The target is an ADP-ribose pyrophosphatase from Alphaproteobacteria, possibly a single domain of the full protein. Its binding site combines strands bearing small and hydrophobic residues with helices and loops that carry several acidic side chains. The binder is a 119-residue nanobody, numbered sequentially rather than by an antibody scheme.

Target sequence: MGPAVSGSFADSYLGKLRAVIGSRPVLMPGARVIVEDSAGRILLIRRGDMKLWGWPAGSGEIGQSIEDTARQELLEEAGLTAHRLVPVGFSSHPVDDRILYPNGDVLHAFAMIFHCTEWAGEPQADGHESLDVRWFAQDALPEDRTLAVSRTLGALQRYKATGGAFQLI

Starting nanobody: QLQLVESGGGLVQPGGSLRLSCEASGFTISDYENYWYRQAPGKQRELVAFINVFGNIKYADSVKGRFTISRDNAKNTVYLQMNSLRPEDTAIYYCVTGVPRGFFFNEYWGKGTPVTVSS

Predicted complex (target, then binder):
């Protein structure tokens, strides 16, 4: 990934926090977005040289609602402006949402999961944080994907199958 | 066109020195954390050293006092000065740059430069 389009890490909320607390574990609120088209395909983005497919997602910044975070991340990473975001679940698994960075920093993600079926724009990677953006059929997910792809898609499927029961995962 | 290109590897005798260079293009290295990893034949990759966005540096215990990571922002280049080399330092050395991004760690790897320490 090249330079951040929206600014450097040191200027971000997490970067500023790290300047003071170092590597101590933090809880980090954020958003994850499942974009689904009329054919039932879902949109994934490819990050960094690791070349793993994942959801449009990111952590919140001071001054943003979680819905603002979701909209911002979807626009930055996939080029889409969401018209409607439906909260379908929340991910805060003590193991699967625990992130250990290569520098030893630890983060536990607490992410609202949004479903989006109405948007403006065409899917487009930003060339920095997202290297590729692509539609996938739900039964033909890429093998080189994060654990969060399957976990989150399963939550959406259960949300639909249960008539809208909010999913804690 | 984001690239990391390592150079400076080669064959060296025990006790010798090498300086590895990692030149970045397409981005500014000081906005990122800069890492050196190495991988010996048949072993897992291991962290050697890093410098974070705040300038804090950490080394693996096996190289402390012998290796020095540094960067030259004007040349957009990260260095690894390796002194008092030992046969167990033989490996492919990888330059890696990255930074936390939300819930993720965005990272990019160079192709590696081989270092062989043998008499």
């Amino acid at each position: 990934m090249g330079p951040a389009v929206s600014g450097s890490f040191a200027d971000s909320y997490l970067g500023k926090l790290r300047a003071v607390i170092g590597s101590r574990p933090v809880l980090m609120p954020g958003a994850r977005v499942i974009v689904e088209d009329s054919a039932g395909r879902i949109l994934l983005i490819r990050r960094g040289d690791m070349k793993l497919w994942g959801w449009p997602a990111g952590s919140g910044e001071i001054g943003q609602s979680i819905e603002d975070t979701a909209r911002q991340e979807l626009l930055e990473e996939a080029g889409l402006t969401a018209h409607r975001l439906v909260p379908v679940g929340f991910s805060s698994h003590p193991v699967d949402d625990r992130i250990l960075y290569p520098n030893g920093d630890v983060l536990h993600a607490f992410a609202m999961i949004f479903h989006c079926t109405e948007w403006a724009g065409e899917p487009q990677a930003d060339g920095h944080e997202s290297l590729d953006v692509r539609w996938f059929a739900q039964d033909a997910l890429p093998e080189d994907r994060t654990l969060a792809v399957s976990r989150t898609l399963g939550a959406l499927q259960r949300y639909k199958a249960t008539g809208g029961a909010f999913q804690l995962i | 066109q984001l690239q990391l290109v390592e150079s400076g590897g080669g064959l060296v005798q025990p006790g010798g020195s090498l300086r590895l260079s990692c030149e970045a293009s397409g981005f500014t290295i000081s906005d990122y954390e800069n890492y050196w990893y190495r991988q010996a034949p048949g072993k897992q990759r291991e962290l050697v050293a890093f410098i974070n966005v705040f300038g804090n540096i950490k080394y693996a215990d096996s190289v402390k006092g012998r290796f020095t990571i540094s960067r030259d922002n004007a040349k957009n280049t990260v260095y690894l000065q390796m002194n008092s080399l030992r046969p167990e330092d033989t490996a492919i050395y990888y330059c890696v740059t990255g930074v936390p991004r939300g819930f993720f760690f965005n990272e990019y790897w160079g192709k590696g430069t081989p270092v062989t320490v043998s008499s």

All structures and outcomes described here are computed, and none has been measured at the bench. Each mutant is made from and compared with the reference, the best design so far, which is initially the starting nanobody. Residues belong to the binder unless identified as the target's.

## Mutant 1: V99W and E107G

In CDR3, V99 rests on target F9, while E107 touches target M50 and shares a backbone hydrogen bond with target D49. With V99W and E107G, computed binding goes down. W99 lies against target M1, G2 and P3 instead, G107 only grazes target D49, and hydrogen bonds to target N103 and H128 disappear. Tryptophan may be too large for the valine's place, though either edit could be responsible.

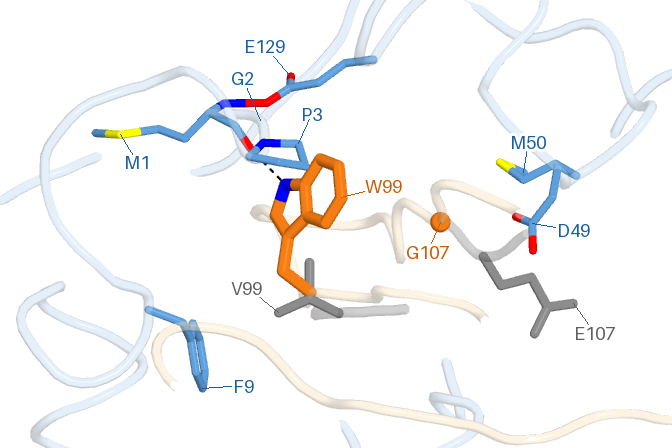
V99W and E107G near target M1, G2, P3, F9, D49 and M50, with old side chains gray, new ones orange and target residues blue. Dashes in these pictures mark polar contacts in a single prediction; some don't hold up in repeat predictions, and the text doesn't count them.

## Mutant 2: T28M and E33L

Both edits lie in CDR1, where T28 has no stable contact and E33 hydrogen-bonds to target N103. The mutant comes out far behind in the prediction. It has no reliable placement on the target. Leucine's side chain cannot form that hydrogen bond, a plausible cause, although T28M may contribute.

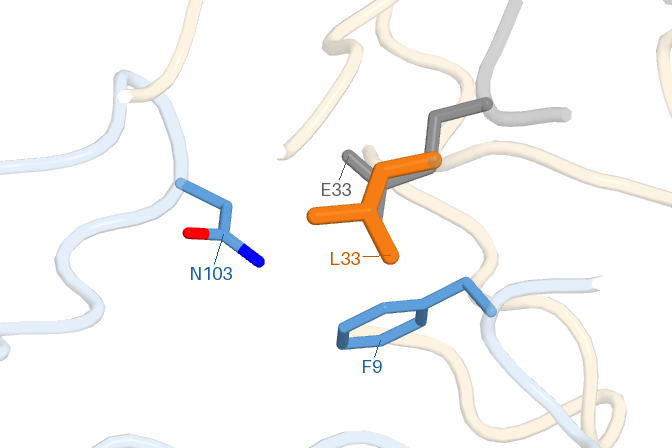
E33L beside target F9 and N103.

## Mutant 3: F104W and Y108F

In CDR3, F104 lies against target R47, and Y108 touches target G48 and D49 while hydrogen-bonding to the backbone of target H128. F104W with Y108F leaves computed binding about level, so the reference stands. W104 adds contacts with target I45, M50 and G54, whereas F108, lacking the hydroxyl, keeps only target D49. Gain and loss may cancel, or neither may matter much.

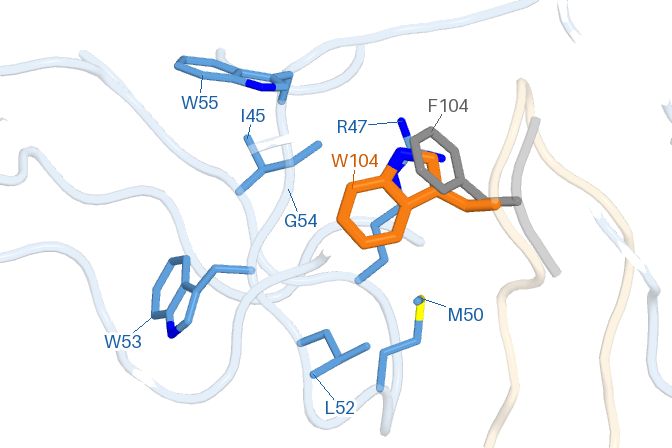
F104W among target I45, R47, M50, G54 and W55.

## Mutant 4: F50V and E107R

F50V shrinks a CDR2 ring that covers target N103, and E107R reverses a charge beside target D49 and M50. Computed binding goes down sharply. No dependable bound arrangement emerges, so the cause is uncertain, but valine may be too short to replace the ring.

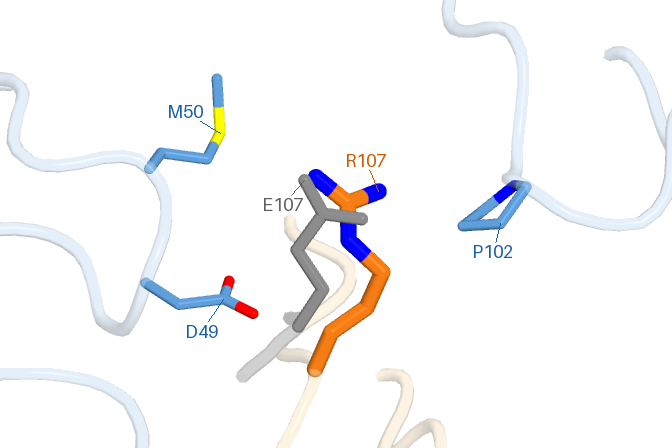
E107R near target D49, M50 and P102.

## Mutant 5: G55D

G55D places a carboxylate at a CDR2 position with no lasting target contact. This mutant comes out behind in the prediction. D55 finds no partner either, yet Y35 loses its hydrogen bond to the backbone of target N103. The effect is probably indirect, since glycine permits loop conformations that other residues resist.

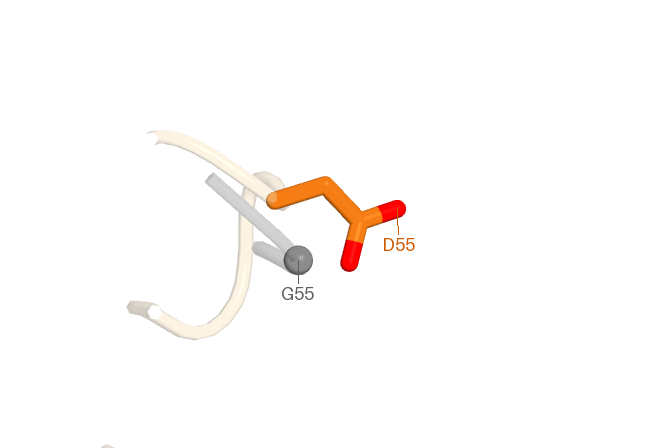
G55D, with no target residue close enough to be drawn.

## Mutant 6: G26M and Y32N

These edits change two CDR1 residues that do not consistently reach the target. The prediction is essentially a tie, and neither edit is kept. M26 remains unengaged, N32 meets target P3 and F104 gains contacts, while F103 loses target A111 and Y108 its bond to target H128. The contacts seem to be redistributed without net benefit.

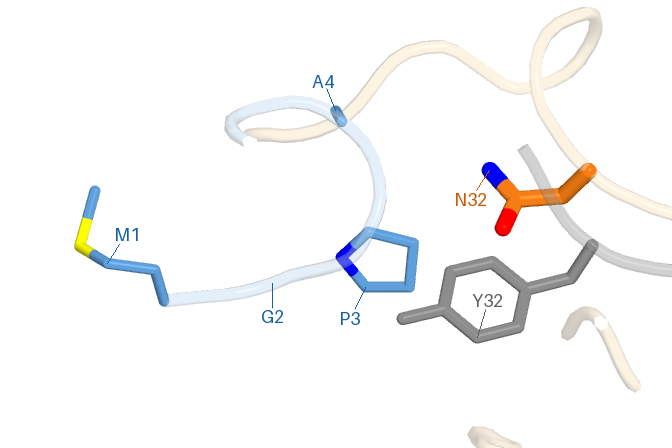
Y32N beside target M1, G2, P3 and A4.

## Mutant 7: F50T and F105I

F50T removes the ring against target N103, and F105I removes a CDR3 ring against target Y101 and P102. The pair falls far behind in the prediction. The nanobody cannot be positioned with confidence. Smaller, branched side chains probably cover this stretch of the target poorly, though their separate effects are unknown.

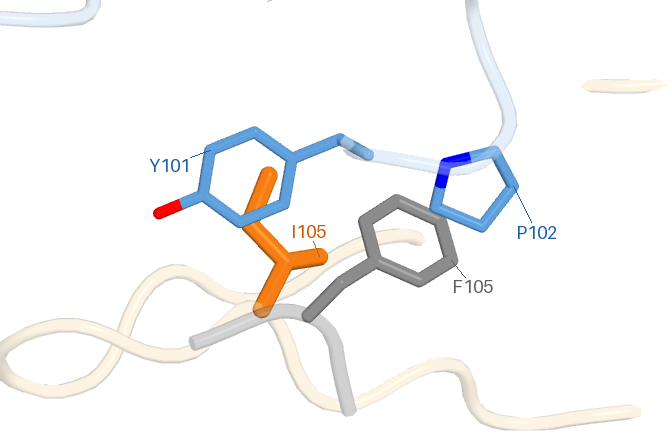
F105I next to target Y101 and P102.

## Mutant 8: E107S

E107S shortens and neutralizes the residue that touches target M50 and pairs with the backbone of target D49. Computed binding goes up, and this mutant becomes the reference. S107 makes no steady contact, and the backbone of F105 now bonds to target D49. Some contacts vanish, including the salt bridge from R101 to target E73. Removing negative charge near an acidic surface may help. Glycine and arginine also remove it, but their own properties or their partner edits could mask the benefit.

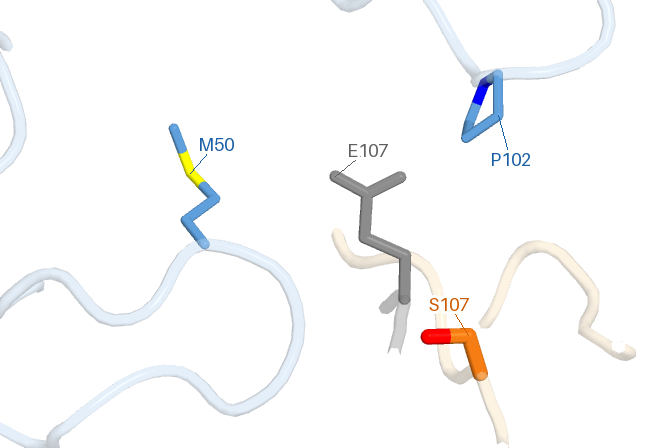
E107S near target M50 and P102.

## Mutant 9: V99I and F105L

V99I enlarges the residue on target F9, while F105L replaces the ring on target Y101 and P102. The result is a large drop in computed binding. No trustworthy pose remains. Since isoleucine at 105 accompanies a similar fall, loss of the ring is the likelier cause, although crowding at 99 is possible.

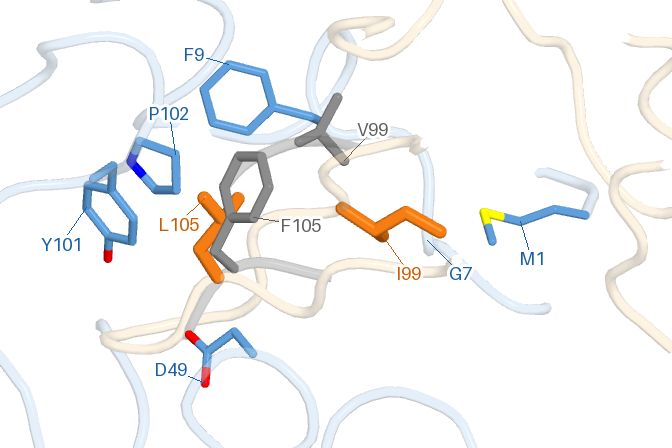
V99I and F105L with target F9, D49, Y101 and P102.

## Mutant 10: Y35R and F50M

Y35 in CDR1 lies over target P102 and N103 and bonds to the latter's backbone, while F50 also touches target N103. Y35R with F50M comes out far behind in the prediction. Both new side chains merely brush this loop, and contacts gained by CDR3 do not compensate. Flexible chains seem to be poor substitutes for flat rings here.

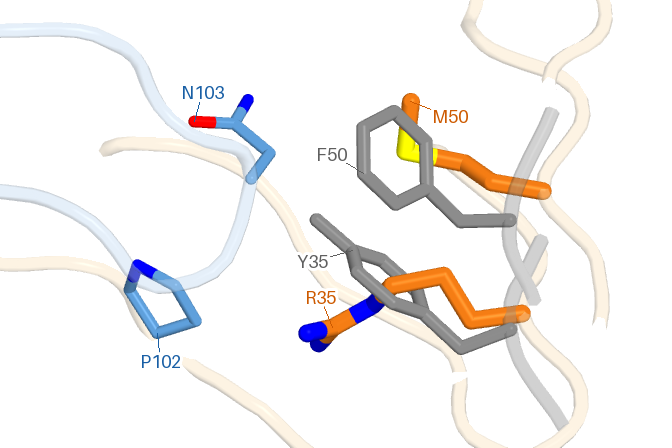
Y35R and F50M beside target P102 and N103.

## Mutant 11: F104I

In the current reference, F104 reaches target I45, R47, E77 and E129. With F104I alone, computed binding goes down. Isoleucine retains only target R47, and the hydrogen bond to target D49 passes from F105 to S107. Given the tolerance of tryptophan in mutant 3, this position appears to need the reach of an aromatic ring.

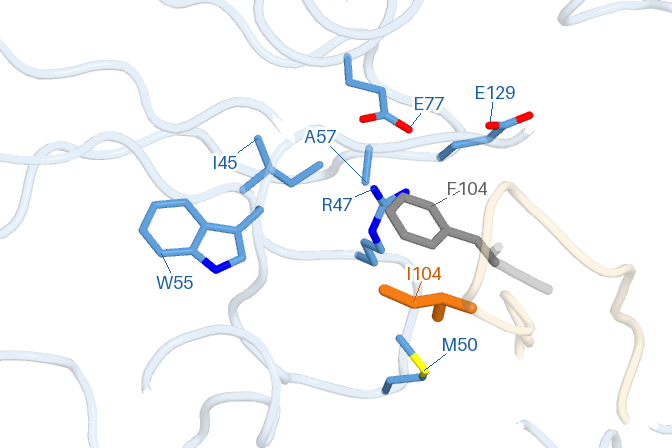
F104I among target I45, R47, A57, E77 and E129.

## Mutant 12: E33Q

E33 hydrogen-bonds to target N103 but sits near the like charge of target D105. E33Q removes its charge while preserving its size. Computed binding goes down steeply, and the bound arrangement becomes uncertain. Consistent with the leucine mutant, a carboxylate may be needed as a strong hydrogen-bond acceptor for target N103, outweighing any repulsion.

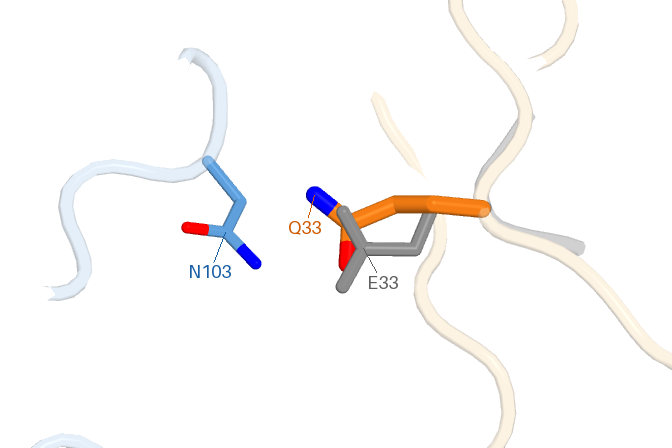
E33Q laid onto the earlier design's pose, beside target N103.

## Mutant 13: N52T and R101K

N52 in CDR2 has no stable contact, while R101 in CDR3 forms a salt bridge with target E129. N52T with R101K comes out ahead in the prediction, and both edits join E107S in the reference. T52 stays unengaged, K101 bridges target E76 as well as E129, and L2 gains contact with target G2. Lysine may fit better between these carboxylates, but an indirect contribution from T52 cannot be excluded.

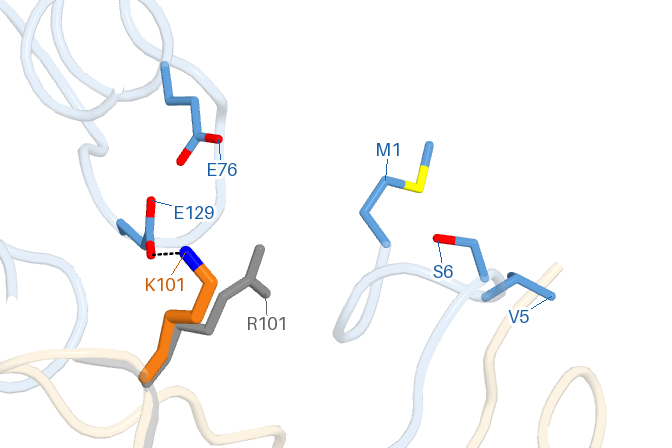
R101K near target M1, V5, S6, E76 and E129.

## Mutant 14: Y35S and F50Y

Y35S removes the ring on target P102 and N103, and F50Y adds a hydroxyl to the other ring on target N103. The prediction puts this mutant far behind. Y50 gains a hydrogen bond to the backbone of target N103, but S35 loses steady contact. The new bond probably cannot replace the packing of Y35, though the edits are not separated.

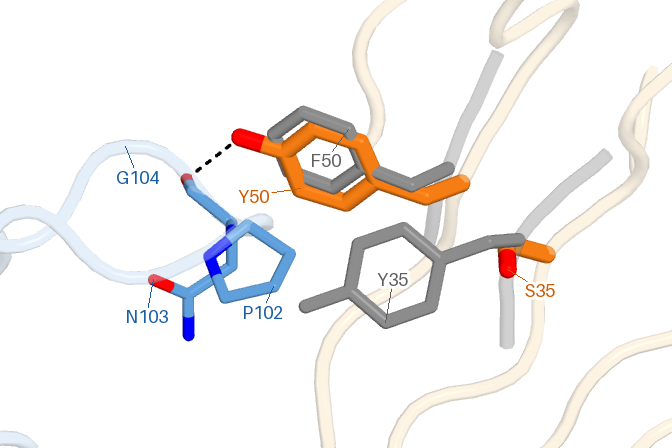
Y35S and F50Y with target P102, N103 and G104.

## Mutant 15: E33D and N106R

E33D shortens the acid bonded to target N103, and N106R lengthens a CDR3 residue that scarcely reaches target H128 and E129. Computed binding goes up, so both edits enter the reference. D33 keeps the charge and the hydrogen bond. R106 lies against both target residues and takes over the salt bridge to target E129 from K101, while F104 gains target A57. Giving target E76 and E129 separate cationic partners may explain the gain, although D33 could share the credit.

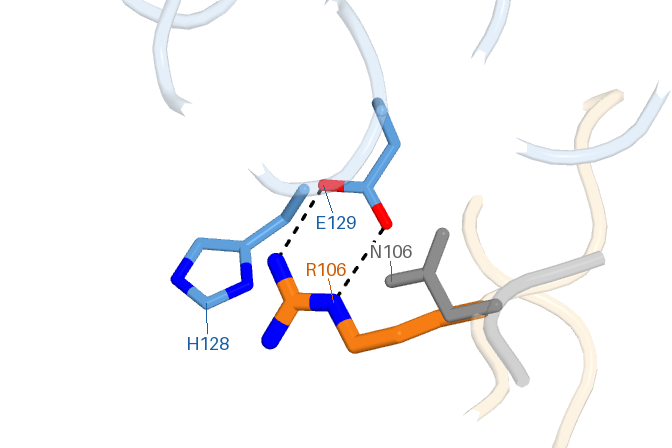
N106R beside target H128 and E129.

## Mutant 16: G102F and Y108Q

In CDR3, the backbone of G102 hydrogen-bonds to target Y101, while Y108 no longer has a steady contact. G102F with Y108Q comes out behind in the prediction. The pose shifts, and F102 enters the pocket around target M28, G30, G58 and A109 that F103 fills in the reference. F103 loses target M28, and K101 loses its salt bridge to target E76. The added ring seems to compete with its neighbor and displace the loop.

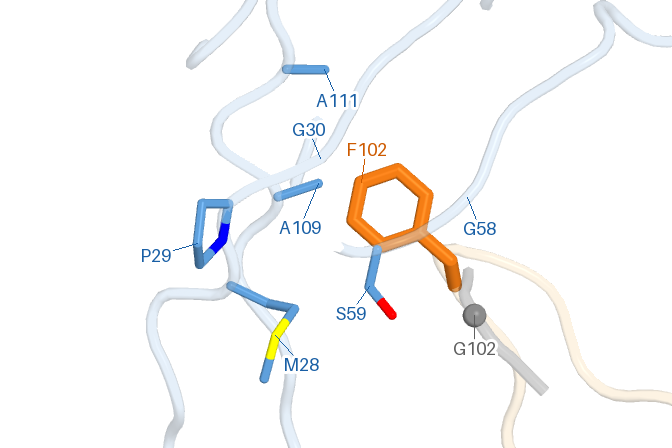
G102F among target M28, G30, G58, S59, A109 and A111.

## What the target wants from a binder

The best design is mutant 15, which carries E33D, N52T, R101K, N106R and E107S. It comes out far ahead of the starting nanobody in the prediction, with a confidently modelled interface.

Final nanobody: QLQLVESGGGLVQPGGSLRLSCEASGFTISDYDNYWYRQAPGKQRELVAFITVFGNIKYADSVKGRFTISRDNAKNTVYLQMNSLRPEDTAIYYCVTGVPKGFFFRSYWGKGTPVTVSS

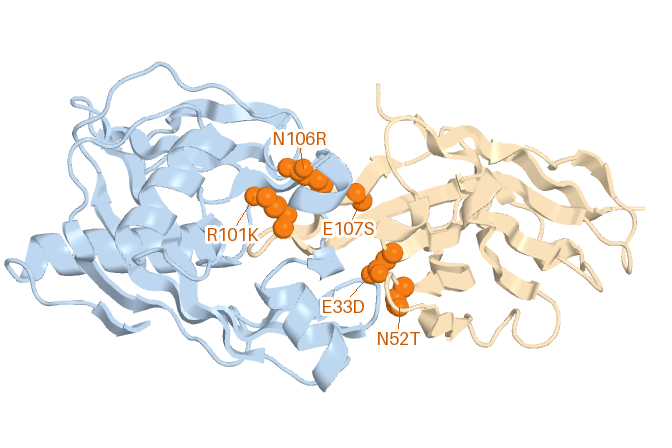
The whole final complex, with the target pale blue, the binder pale orange and side chains that differ from the start as orange spheres.

The predictions favor an interface led by CDR3. V99 and P100 cover target F9, G102 bonds through its backbone to target Y101, and F103 fills the pocket on the target's strands, although P100 and F103 are never varied. Aromatic rings are preferred at 104, against target I45 and R47, and probably at 105, against target Y101 and P102. The acidic part of the site is best matched by lysine at 101 for target E76, arginine at 106 for target E129, and neutral serine rather than glutamate at 107.

Around target N103, the predictions favor a carboxylate at 33, tyrosine at 35 and phenylalanine at 50, with the evidence for both rings coming only from paired edits. They argue against neutralizing position 33, trading interface rings for nonaromatic side chains and placing aspartate at 55, and less certainly against adding bulk at 99 or 102.